# Swaps in a minibinder against a GNAT family N-acetyltransferase

The target was a GNAT family N-acetyltransferase from Alphaproteobacteria.

Target sequence: MFTFEPATVEDFDRLLQLRLRCMRESLERIGRFDEWRAYDRFRNSYRPHYTRLIMQPQGELAGCVAMGPADGDLRLEHFYIAPEQQGKGLGSAVLRQLLAEADAAALPIRLSVLQQSDAGRFYARHGFMQTGEDEWDVYYVRAPQAGGQPMEKQLR

Starting binder sequence: MPTPEELLARVGFPPEERPFWARYLAIKIRRQGASASMYDGLYALADRSPEEREASKRRAAEDIAR

This is the structural model for those sequences.
């Protein structure tokens, strides 16, 4: 299974490398891969106070996720699962726990993904609804649910 | 957190393109907040051709008008 551990400023390089491993194909497809730009992008948005490490029982880093307050709601970003841990349901298990936290707090979760990203389908399966889009991003919100009942989806 | 103007200069946008994109970023941040995906989009655009950036500008102008 997994556990959460809080990230710190000292985890920056470790999580940058995790991000690069997770995004290598996407970054190469949309342009030339550039380590300086990858560093600079992550530095602009890394929020260690709201970032948690996803740890396996043997102490192996399996991923990370940031979720914390933003403008009265929760914002989720930087959700990465290490490539060797993908395809095992870990991402869904982690997301379900985050959704339960948001429900207990009675707060919506907001996120955005790049246009044409496959990540939107993953979030939609977990009750996120698209609320808008612009040139670069597609925006999603998940409303909190009382009692943990699944949100009814009209698109099933 | 850099300002939109500082970010555009650092990423290397031509100076004549910066006023539009600074306004676009400011509006996007006000409407939706800053996000990791916003930075990914901006940095990817910086590496595109001037023609591709101009096409993106036309679409982005429609976002502002809404």
């Amino acid at each position: 299974m997994f556990t959460f551990e809080p990230a710190t400023v000292e985890d920056f390089d470790r999580l940058l490398q995790l991000r690069l491993r997770c995004m290598r194909e996407s970054l190469e497809r949309i342009g030339r891969f550039d380590e300086w730009r990858a560093y600079d992008r992550f530095r602009n948005s890394y929020r260690p106070h709201y970032t948690r490490l996803i740890m396996q029982p043997q102490g192996e880093l399996a991923g990370c996720v940031a979720m914390g307050p933003a403008d009265g709601d929760l914002r989720l970003e930087h959700f990465y699962i290490a490539p060797e841990q993908q395809g095992k349901g870990l991402g869904s298990a982690v997301l379900r726990q985050l959704l339960a936290e948001a429900d207990a707090a009675a707060l919506p979760i907001r996120l955005s993904v790049l246009q044409q990203s496959d990540a939107g389908r993953f979030y939609a399966r977990h009750g996120f609804m698209q609320t808008g889009e612009d040139e670069w991003d597609v925006y999603y919100v998940r409303a909190p649910q009382a009692g943990g009942q699944p949100m009814e989806k009209q698109l099933r | 957190m850099p300002t939109p103007e500082e970010l555009l200069a650092r990423v290397g946008f031509p100076p004549e393109e910066r006023p539009f994109w600074a306004r676009y970023l400011a509006i996007k941040i006000r409407r939706q907040g800053a996000s990791a995906s916003m930075y990914d989009g901006l940095y990817a655009l910086a590496d595109r051709s001037p023609e591709e950036r101009e096409a993106s500008k036309r679409r982005a102008a429609e976002d502002i008008a809404r």

All structures here were computed rather than measured, so every effect on binding is a prediction.

## Step 1: Arg48Ala

Arg48Ala was predicted to impair binding. Neither side chain at this binder loop position touched the target consistently, so the contacts did not explain the loss. The starting sequence remained the working design.

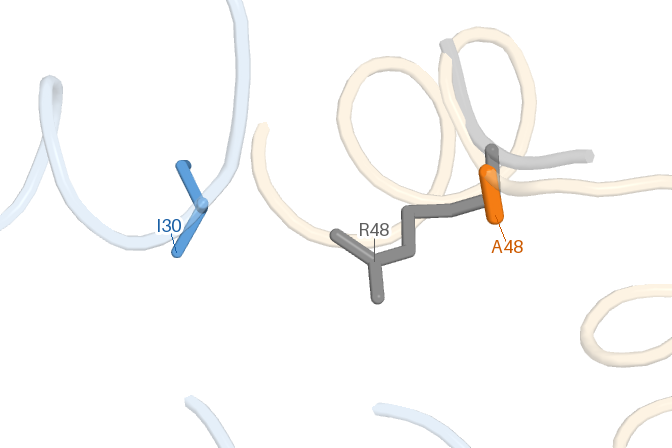
Arg48Ala near target Ile30, with the old side chain gray, the new one orange and the target's residues blue. Only one of the repeated predictions is pictured each time, with dashes for its possible hydrogen bonds; a bond that most other predictions lack is treated as absent in the text.

## Step 2: Gln32His

Gln32His gave a predicted gain and entered the working design. Like glutamine, the histidine in binder helix 2 made a backbone hydrogen bond with target Arg75 and lay against target Tyr139. Its flat ring may have fitted the tyrosine better, although no new contact appeared and binder Ala36 stopped packing against target Glu77.

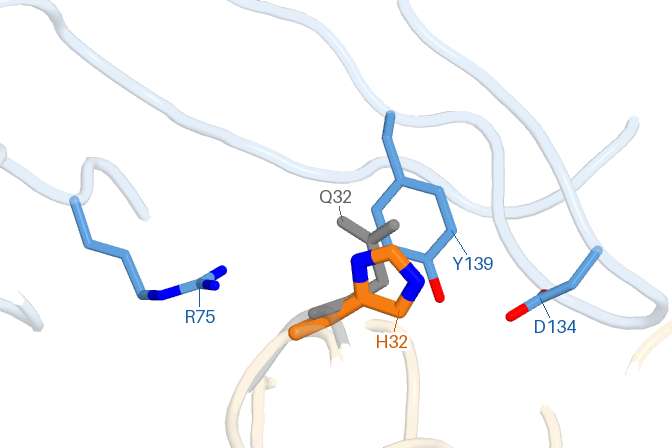
Gln32His with target Arg75, Asp134 and Tyr139.

## Step 3: Leu42Val

Leu42Val underperformed in silico and was dropped. Valine in binder helix 3 still met target Trp136, and binder Ser56 gained packing against target Glu135. However, binder Val11 and Tyr43 lost hydrogen bonds to target Arg37 and Asn44, respectively, and binder Asp47 no longer packed against that arginine. The shorter, branched side chain may have shifted how the helix sat.

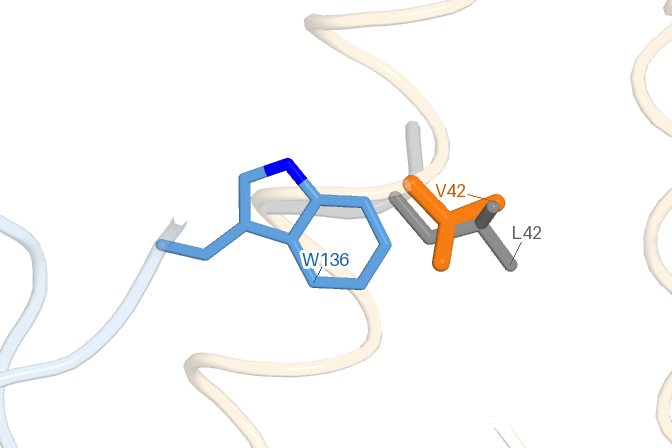
Leu42Val beside target Trp136.

## Step 4: Ala44Leu + Arg48Lys

With Ala44Leu + Arg48Lys, the modelled interaction got stronger, and both swaps were kept. In binder helix 3, Leu44 brushed target Ile30 and Leu114, greasy side chains that alanine had not reached. Lys48 preserved the loop's positive charge without steady target contact.

Elsewhere, binder Tyr24 and Ser56 gained packing against target Glu135, and binder Met38 formed a backbone hydrogen bond with target Trp136. Binder Asp63 moved clear of the like-charged target Asp134, while binder Arg66 lost its hydrogen bond to the backbone of target Glu133. Neither swap could be credited alone.

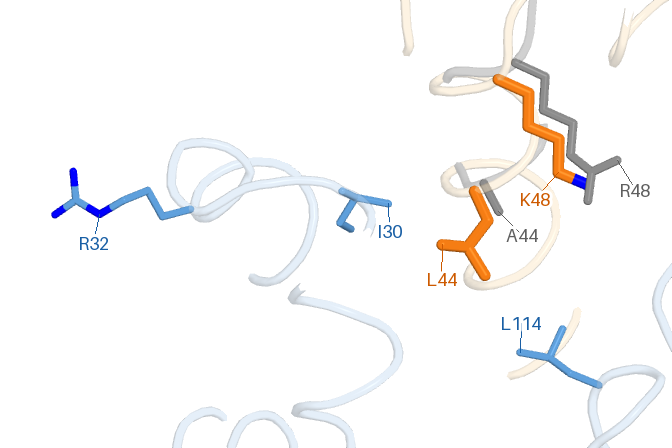
Ala44Leu + Arg48Lys with target Ile30, Arg32 and Leu114.

## Step 5: Arg10His

Arg10His caused a large predicted loss and was rejected. Arginine in binder helix 1 had formed a salt bridge with target Asp40 and a hydrogen bond with target Asn44. The shorter, mostly neutral histidine managed only a hydrogen bond to the aspartate, and binder Tyr24 lost its packing against target Glu135. The salt bridge apparently outweighed the cost of placing a positive charge near target Arg43.

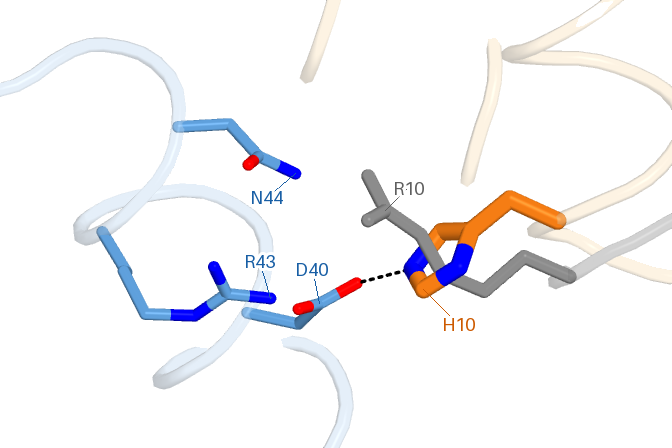
Arg10His with target Asp40, Arg43 and Asn44.

## Step 6: Lys28Ile + Gly41Val

Lys28Ile + Gly41Val was predicted to be strongly deleterious and was discarded; the model could no longer place the binder reliably. In helix 2, Lys28 had paired with target Asp134 and Asp137, leaned on Trp136 and hydrogen-bonded to Tyr139. Isoleucine could supply neither the charge nor the hydrogen bond. Binder Gly41 in helix 3 had grazed target Leu114 and Trp136, where valine may have been too bulky. Either swap could have been responsible.

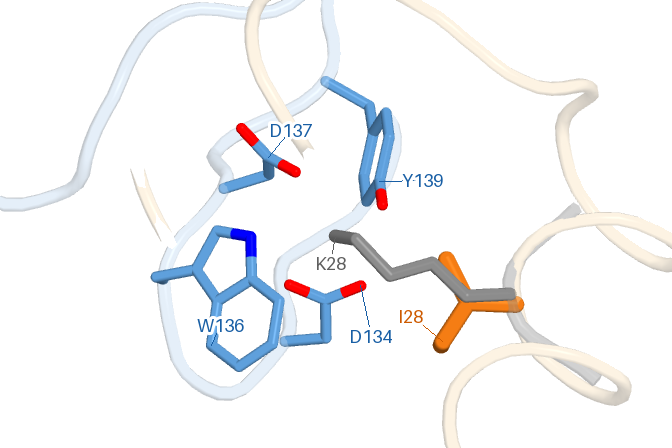
Lys28Ile laid onto the earlier design's pose, with target Asp134, Trp136, Asp137 and Tyr139.

## Step 7: Arg10Tyr + Ala60Gly

The modelled interaction got weaker with Arg10Tyr + Ala60Gly, so neither was kept. Tyrosine packed against and hydrogen-bonded to target Asp40 but, like histidine, made no salt bridge. Binder position 60 in helix 4 only skimmed target Glu135 with either residue. Nearby, binder Arg59 moved its salt bridge from target Glu135 to Glu133 and picked up contacts with Asp134, while binder Tyr24 stopped packing against Glu135. The missing charge at position 10 was a plausible cause, though glycine could also have loosened helix 4.

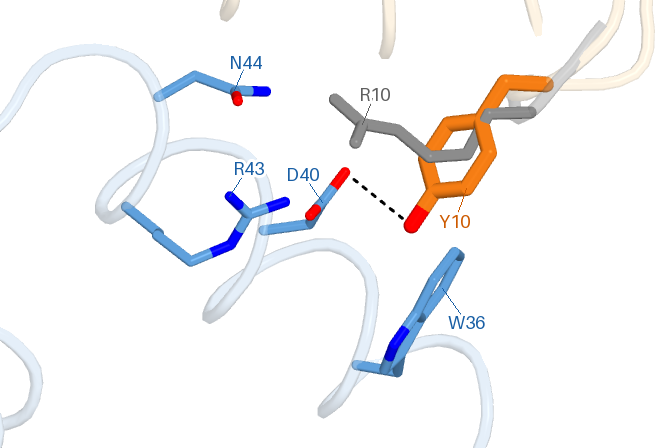
Arg10Tyr with target Trp36, Asp40, Arg43 and Asn44.

## Step 8: Pro2Leu + Lys57Glu

Pro2Leu + Lys57Glu outperformed the working design in silico and replaced it. Proline in the binder's opening loop had only grazed target Asn44, and leucine made no lasting contact. Binder position 57 in helix 4 had none before or after, and binder Arg10 lost its hydrogen bond to target Asn44. The contacts offered no explanation for the gain, but suggested that this hydrogen bond was dispensable.

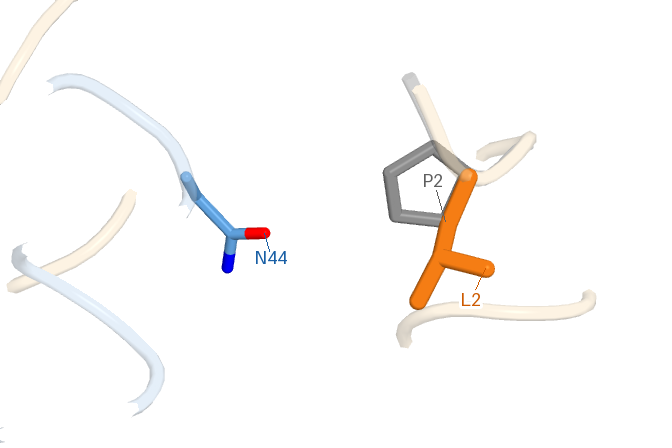
Pro2Leu near target Asn44.

## Step 9: Met38His

Met38His was predicted to impair binding severely and was set aside. No dependable pose emerged. Methionine in binder helix 3 had made a backbone hydrogen bond with target Trp136. Since histidine has the same backbone, the likelier problem was fitting a rigid, polar ring where a flexible, nonpolar chain had been.

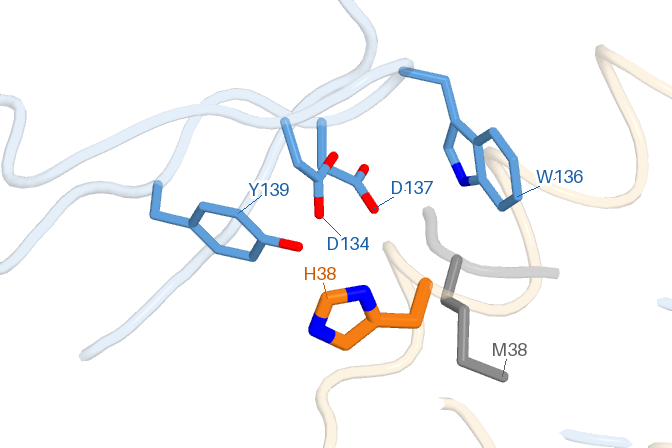
Met38His laid onto the earlier design's pose, with target Asp134, Trp136, Asp137 and Tyr139.

## Step 10: Arg10Ala + Tyr43Val

Arg10Ala + Tyr43Val brought a large predicted loss, left the binder's placement uncertain and was rejected. Alanine removed the charge that had paired with target Asp40. Tyr43 in binder helix 3 had rested against target Arg37, Asp40 and Arg41 and hydrogen-bonded to Asn44, a span that valine was probably too small to cover. Both swaps affected the same target helix, and their effects could not be separated.

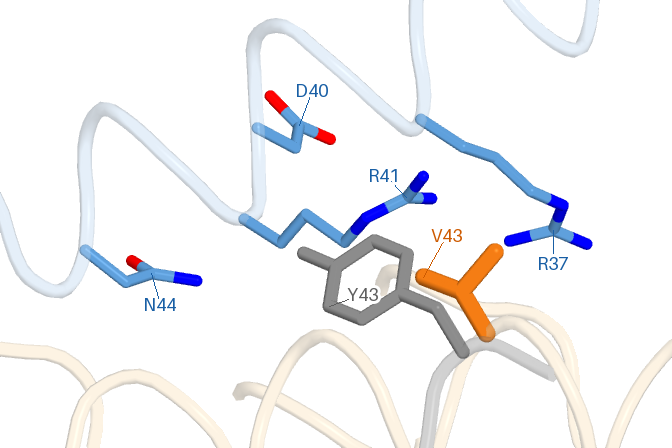
Tyr43Val laid onto the earlier design's pose, with target Arg37, Asp40, Arg41 and Asn44.

## Step 11: Ser37Asn

Ser37Asn underperformed badly in silico and was dropped. Serine in binder helix 3 had hydrogen-bonded to target Ser112 and Asp137 while nestling against Val113 and Leu114. Asparagine made only glancing contact with target Tyr80, Ser112 and Asp137. Binder Ser35 traded its hydrogen bond with target Ser112 for packing against Arg75, and binder Tyr24 and Lys28 lost packing as well. The site seemed to need a small hydroxyl rather than any polar group.

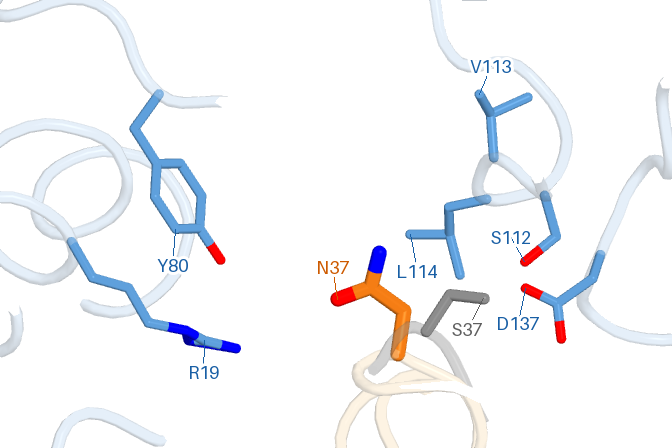
Ser37Asn with target Arg19, Tyr80, Ser112, Val113, Leu114 and Asp137.

## Step 12: Tyr39Asn + Leu45Lys

Tyr39Asn + Leu45Lys made the modelled interaction much weaker, with no trustworthy pose, and was not kept. In binder helix 3, Tyr39 had covered target Asn44 and Ser45, and Leu45 had lain against target Trp136. Asparagine offered less surface, while lysine brought charge to a hydrophobic contact. Either or both could have mattered.

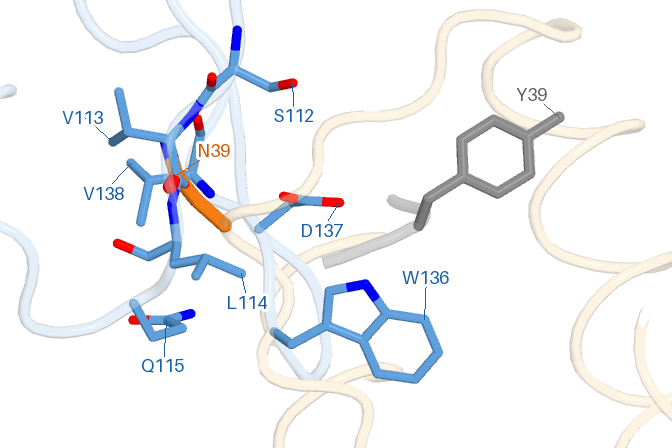
Tyr39Asn laid onto the earlier design's pose, with target Ser112, Val113, Leu114, Gln115, Trp136, Asp137 and Val138.

## Step 13: Asp40Met

Asp40Met in the binder was predicted to be highly deleterious and was discarded. This helix 3 aspartate had formed salt bridges with target Arg19 and Arg41 and packed against Arg41 and Leu114. With methionine, the model found no convincing arrangement, probably because both arginines had lost their negative partner.

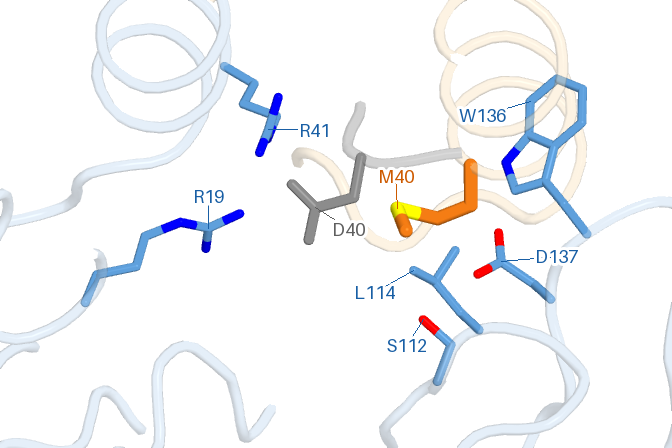
Binder Asp40Met laid onto the earlier design's pose, with target Arg19, Arg41, Ser112, Leu114, Trp136 and Asp137.

## Step 14: Tyr39Ile

Tyr39Ile produced a large predicted loss and was rejected. Isoleucine kept tyrosine's packing against target Asn44 and Ser45 and also reached Arg41. Yet binder Tyr24 and Asp47 lost packing against target Glu135 and Arg37, respectively. The local contacts did not account for so large a drop; the ring's shape may have helped seat the whole binder.

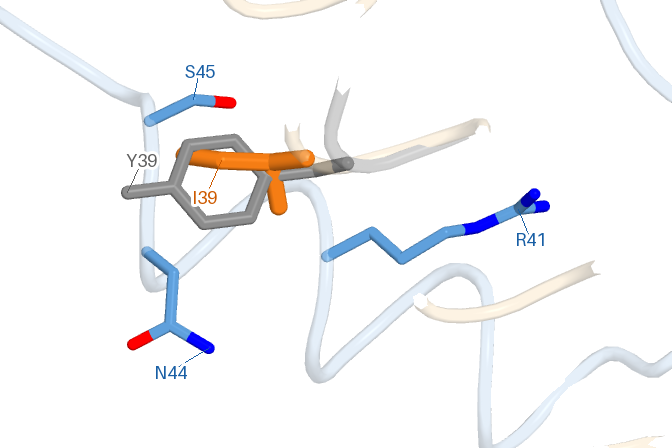
Tyr39Ile with target Arg41, Asn44 and Ser45.

## Step 15: Tyr43Asn + Ala60Met

Tyr43Asn + Ala60Met fell far short of the working design in silico, gave no reliable pose and was dropped. Asparagine could form hydrogen bonds but lacked the ring that had spanned target Arg37, Asp40 and Arg41. Methionine added bulk where binder Ala60 had lightly touched target Glu135, so crowding was another possible cause.

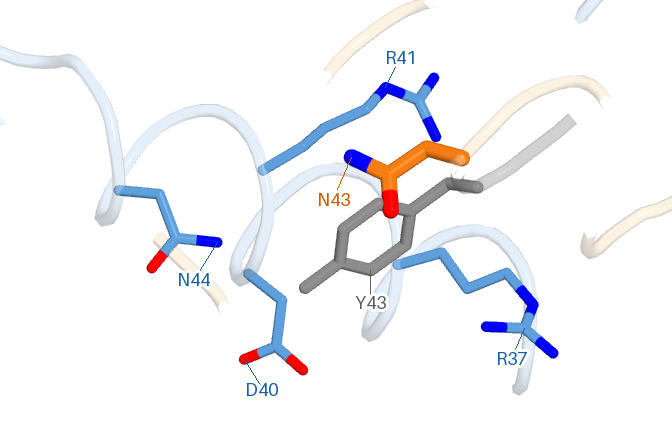
Tyr43Asn laid onto the earlier design's pose, with target Arg37, Asp40, Arg41 and Asn44.

## Step 16: Ser37Ala + Tyr43Leu

Ser37Ala + Tyr43Leu was predicted to impair binding greatly and was set aside, as the complex could not be modelled with confidence. Alanine was small but lacked the hydroxyl for target Ser112 and Asp137. Leucine retained hydrophobic bulk but offered neither a flat ring nor a hydrogen bond to target Asn44. The blame could not be divided.

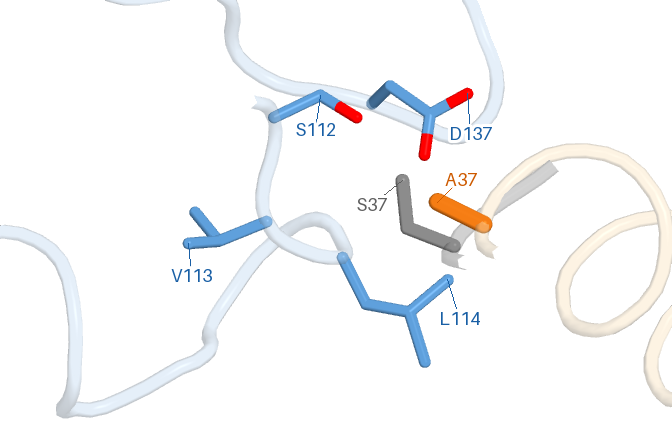
Ser37Ala laid onto the earlier design's pose, with target Ser112, Val113, Leu114 and Asp137.

## Step 17: Tyr24Leu + His32Asn

The modelled interaction got far weaker with Tyr24Leu + His32Asn, which yielded no credible pose and was rejected. Binder Tyr24 had hydrogen-bonded to the backbone of target Glu135 and packed against Glu135 and Trp136. Binder His32 had lain against target Tyr139. Both swaps removed rings from helix 2, and leucine also lacked the hydroxyl, but neither was tested alone.

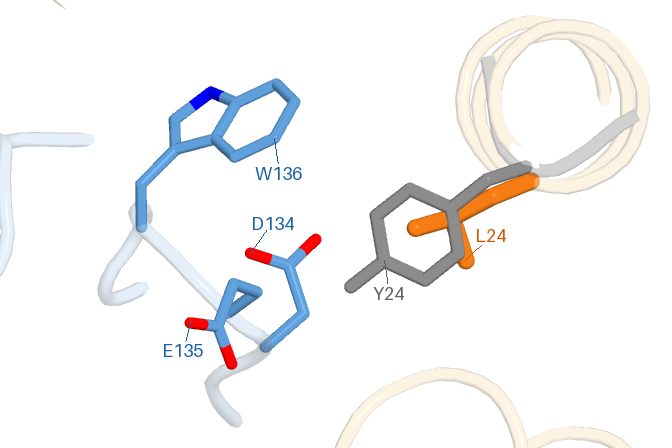
Tyr24Leu laid onto the earlier design's pose, with target Asp134, Glu135 and Trp136.

## Step 18: Lys28Ile + Tyr43Ser

Lys28Ile + Tyr43Ser was predicted to be severely deleterious, left the pose unresolved and was discarded. Isoleucine again removed the charge facing target Asp134 and Asp137. Serine kept a hydroxyl at binder position 43, but presumably could neither reach target Asn44 nor replace the ring's packing. Either change might have been enough.

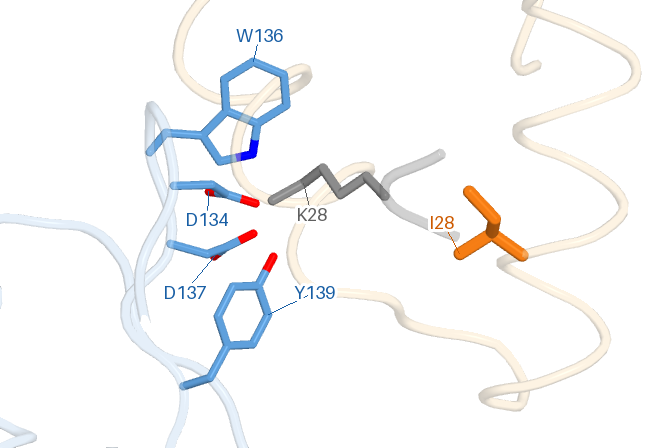
Lys28Ile laid onto the earlier design's pose, with target Asp134, Trp136, Asp137 and Tyr139.

## The final design

The best design overall was the one from step 8, carrying Pro2Leu + Gln32His + Ala44Leu + Arg48Lys + Lys57Glu. It far outperformed the starting binder in silico, and its interface was modelled with confidence.

Final binder sequence: MLTPEELLARVGFPPEERPFWARYLAIKIRRHGASASMYDGLYLLADKSPEEREASERRAAEDIAR

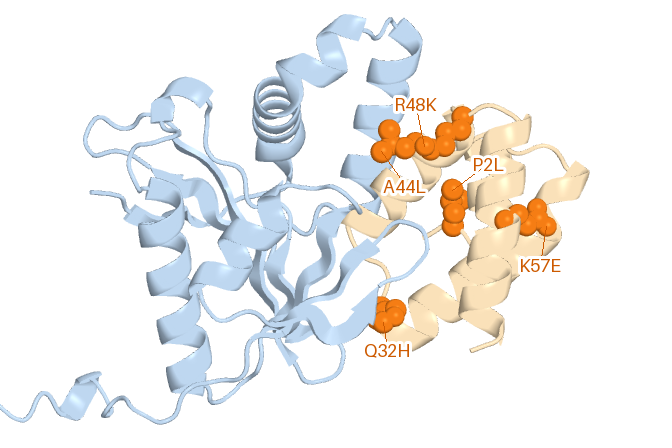
The final complex, with the target pale blue, the binder pale orange and side chains that differ from the start as orange spheres.

## What this target wants from a binder

The predictions favored complementary charges: an acid at binder position 40 for target Arg19 and Arg41, and arginine at binder position 10 for target Asp40. Lysine at binder position 28 appeared to suit target Asp134 and Asp137, though it was only replaced in paired swaps.

They also favored a hydrophobic surface around target Trp136, supplied by binder Trp21, Tyr24, Leu25, Leu42 and Leu45, with flexible Met38 alongside. Binder position 37 did best with a small hydroxyl for target Ser112 and Asp137. Rings were preferred at binder position 32, against target Tyr139, and at 39, against target Asn44 and Ser45. Every variant lacking binder Tyr43, which lay along the target helix from Arg37 to Asn44, suffered a large predicted loss, although each carried a second swap.

The changes to avoid, by these predictions, were neutralizing the paired charges, enlarging Ser37, shortening Leu42, putting histidine at 38 and stripping away the tyrosine rings. The predicted gains came from one ring added against target Tyr139 and from paired swaps at the interface's margins, all of which left the central side chains in place.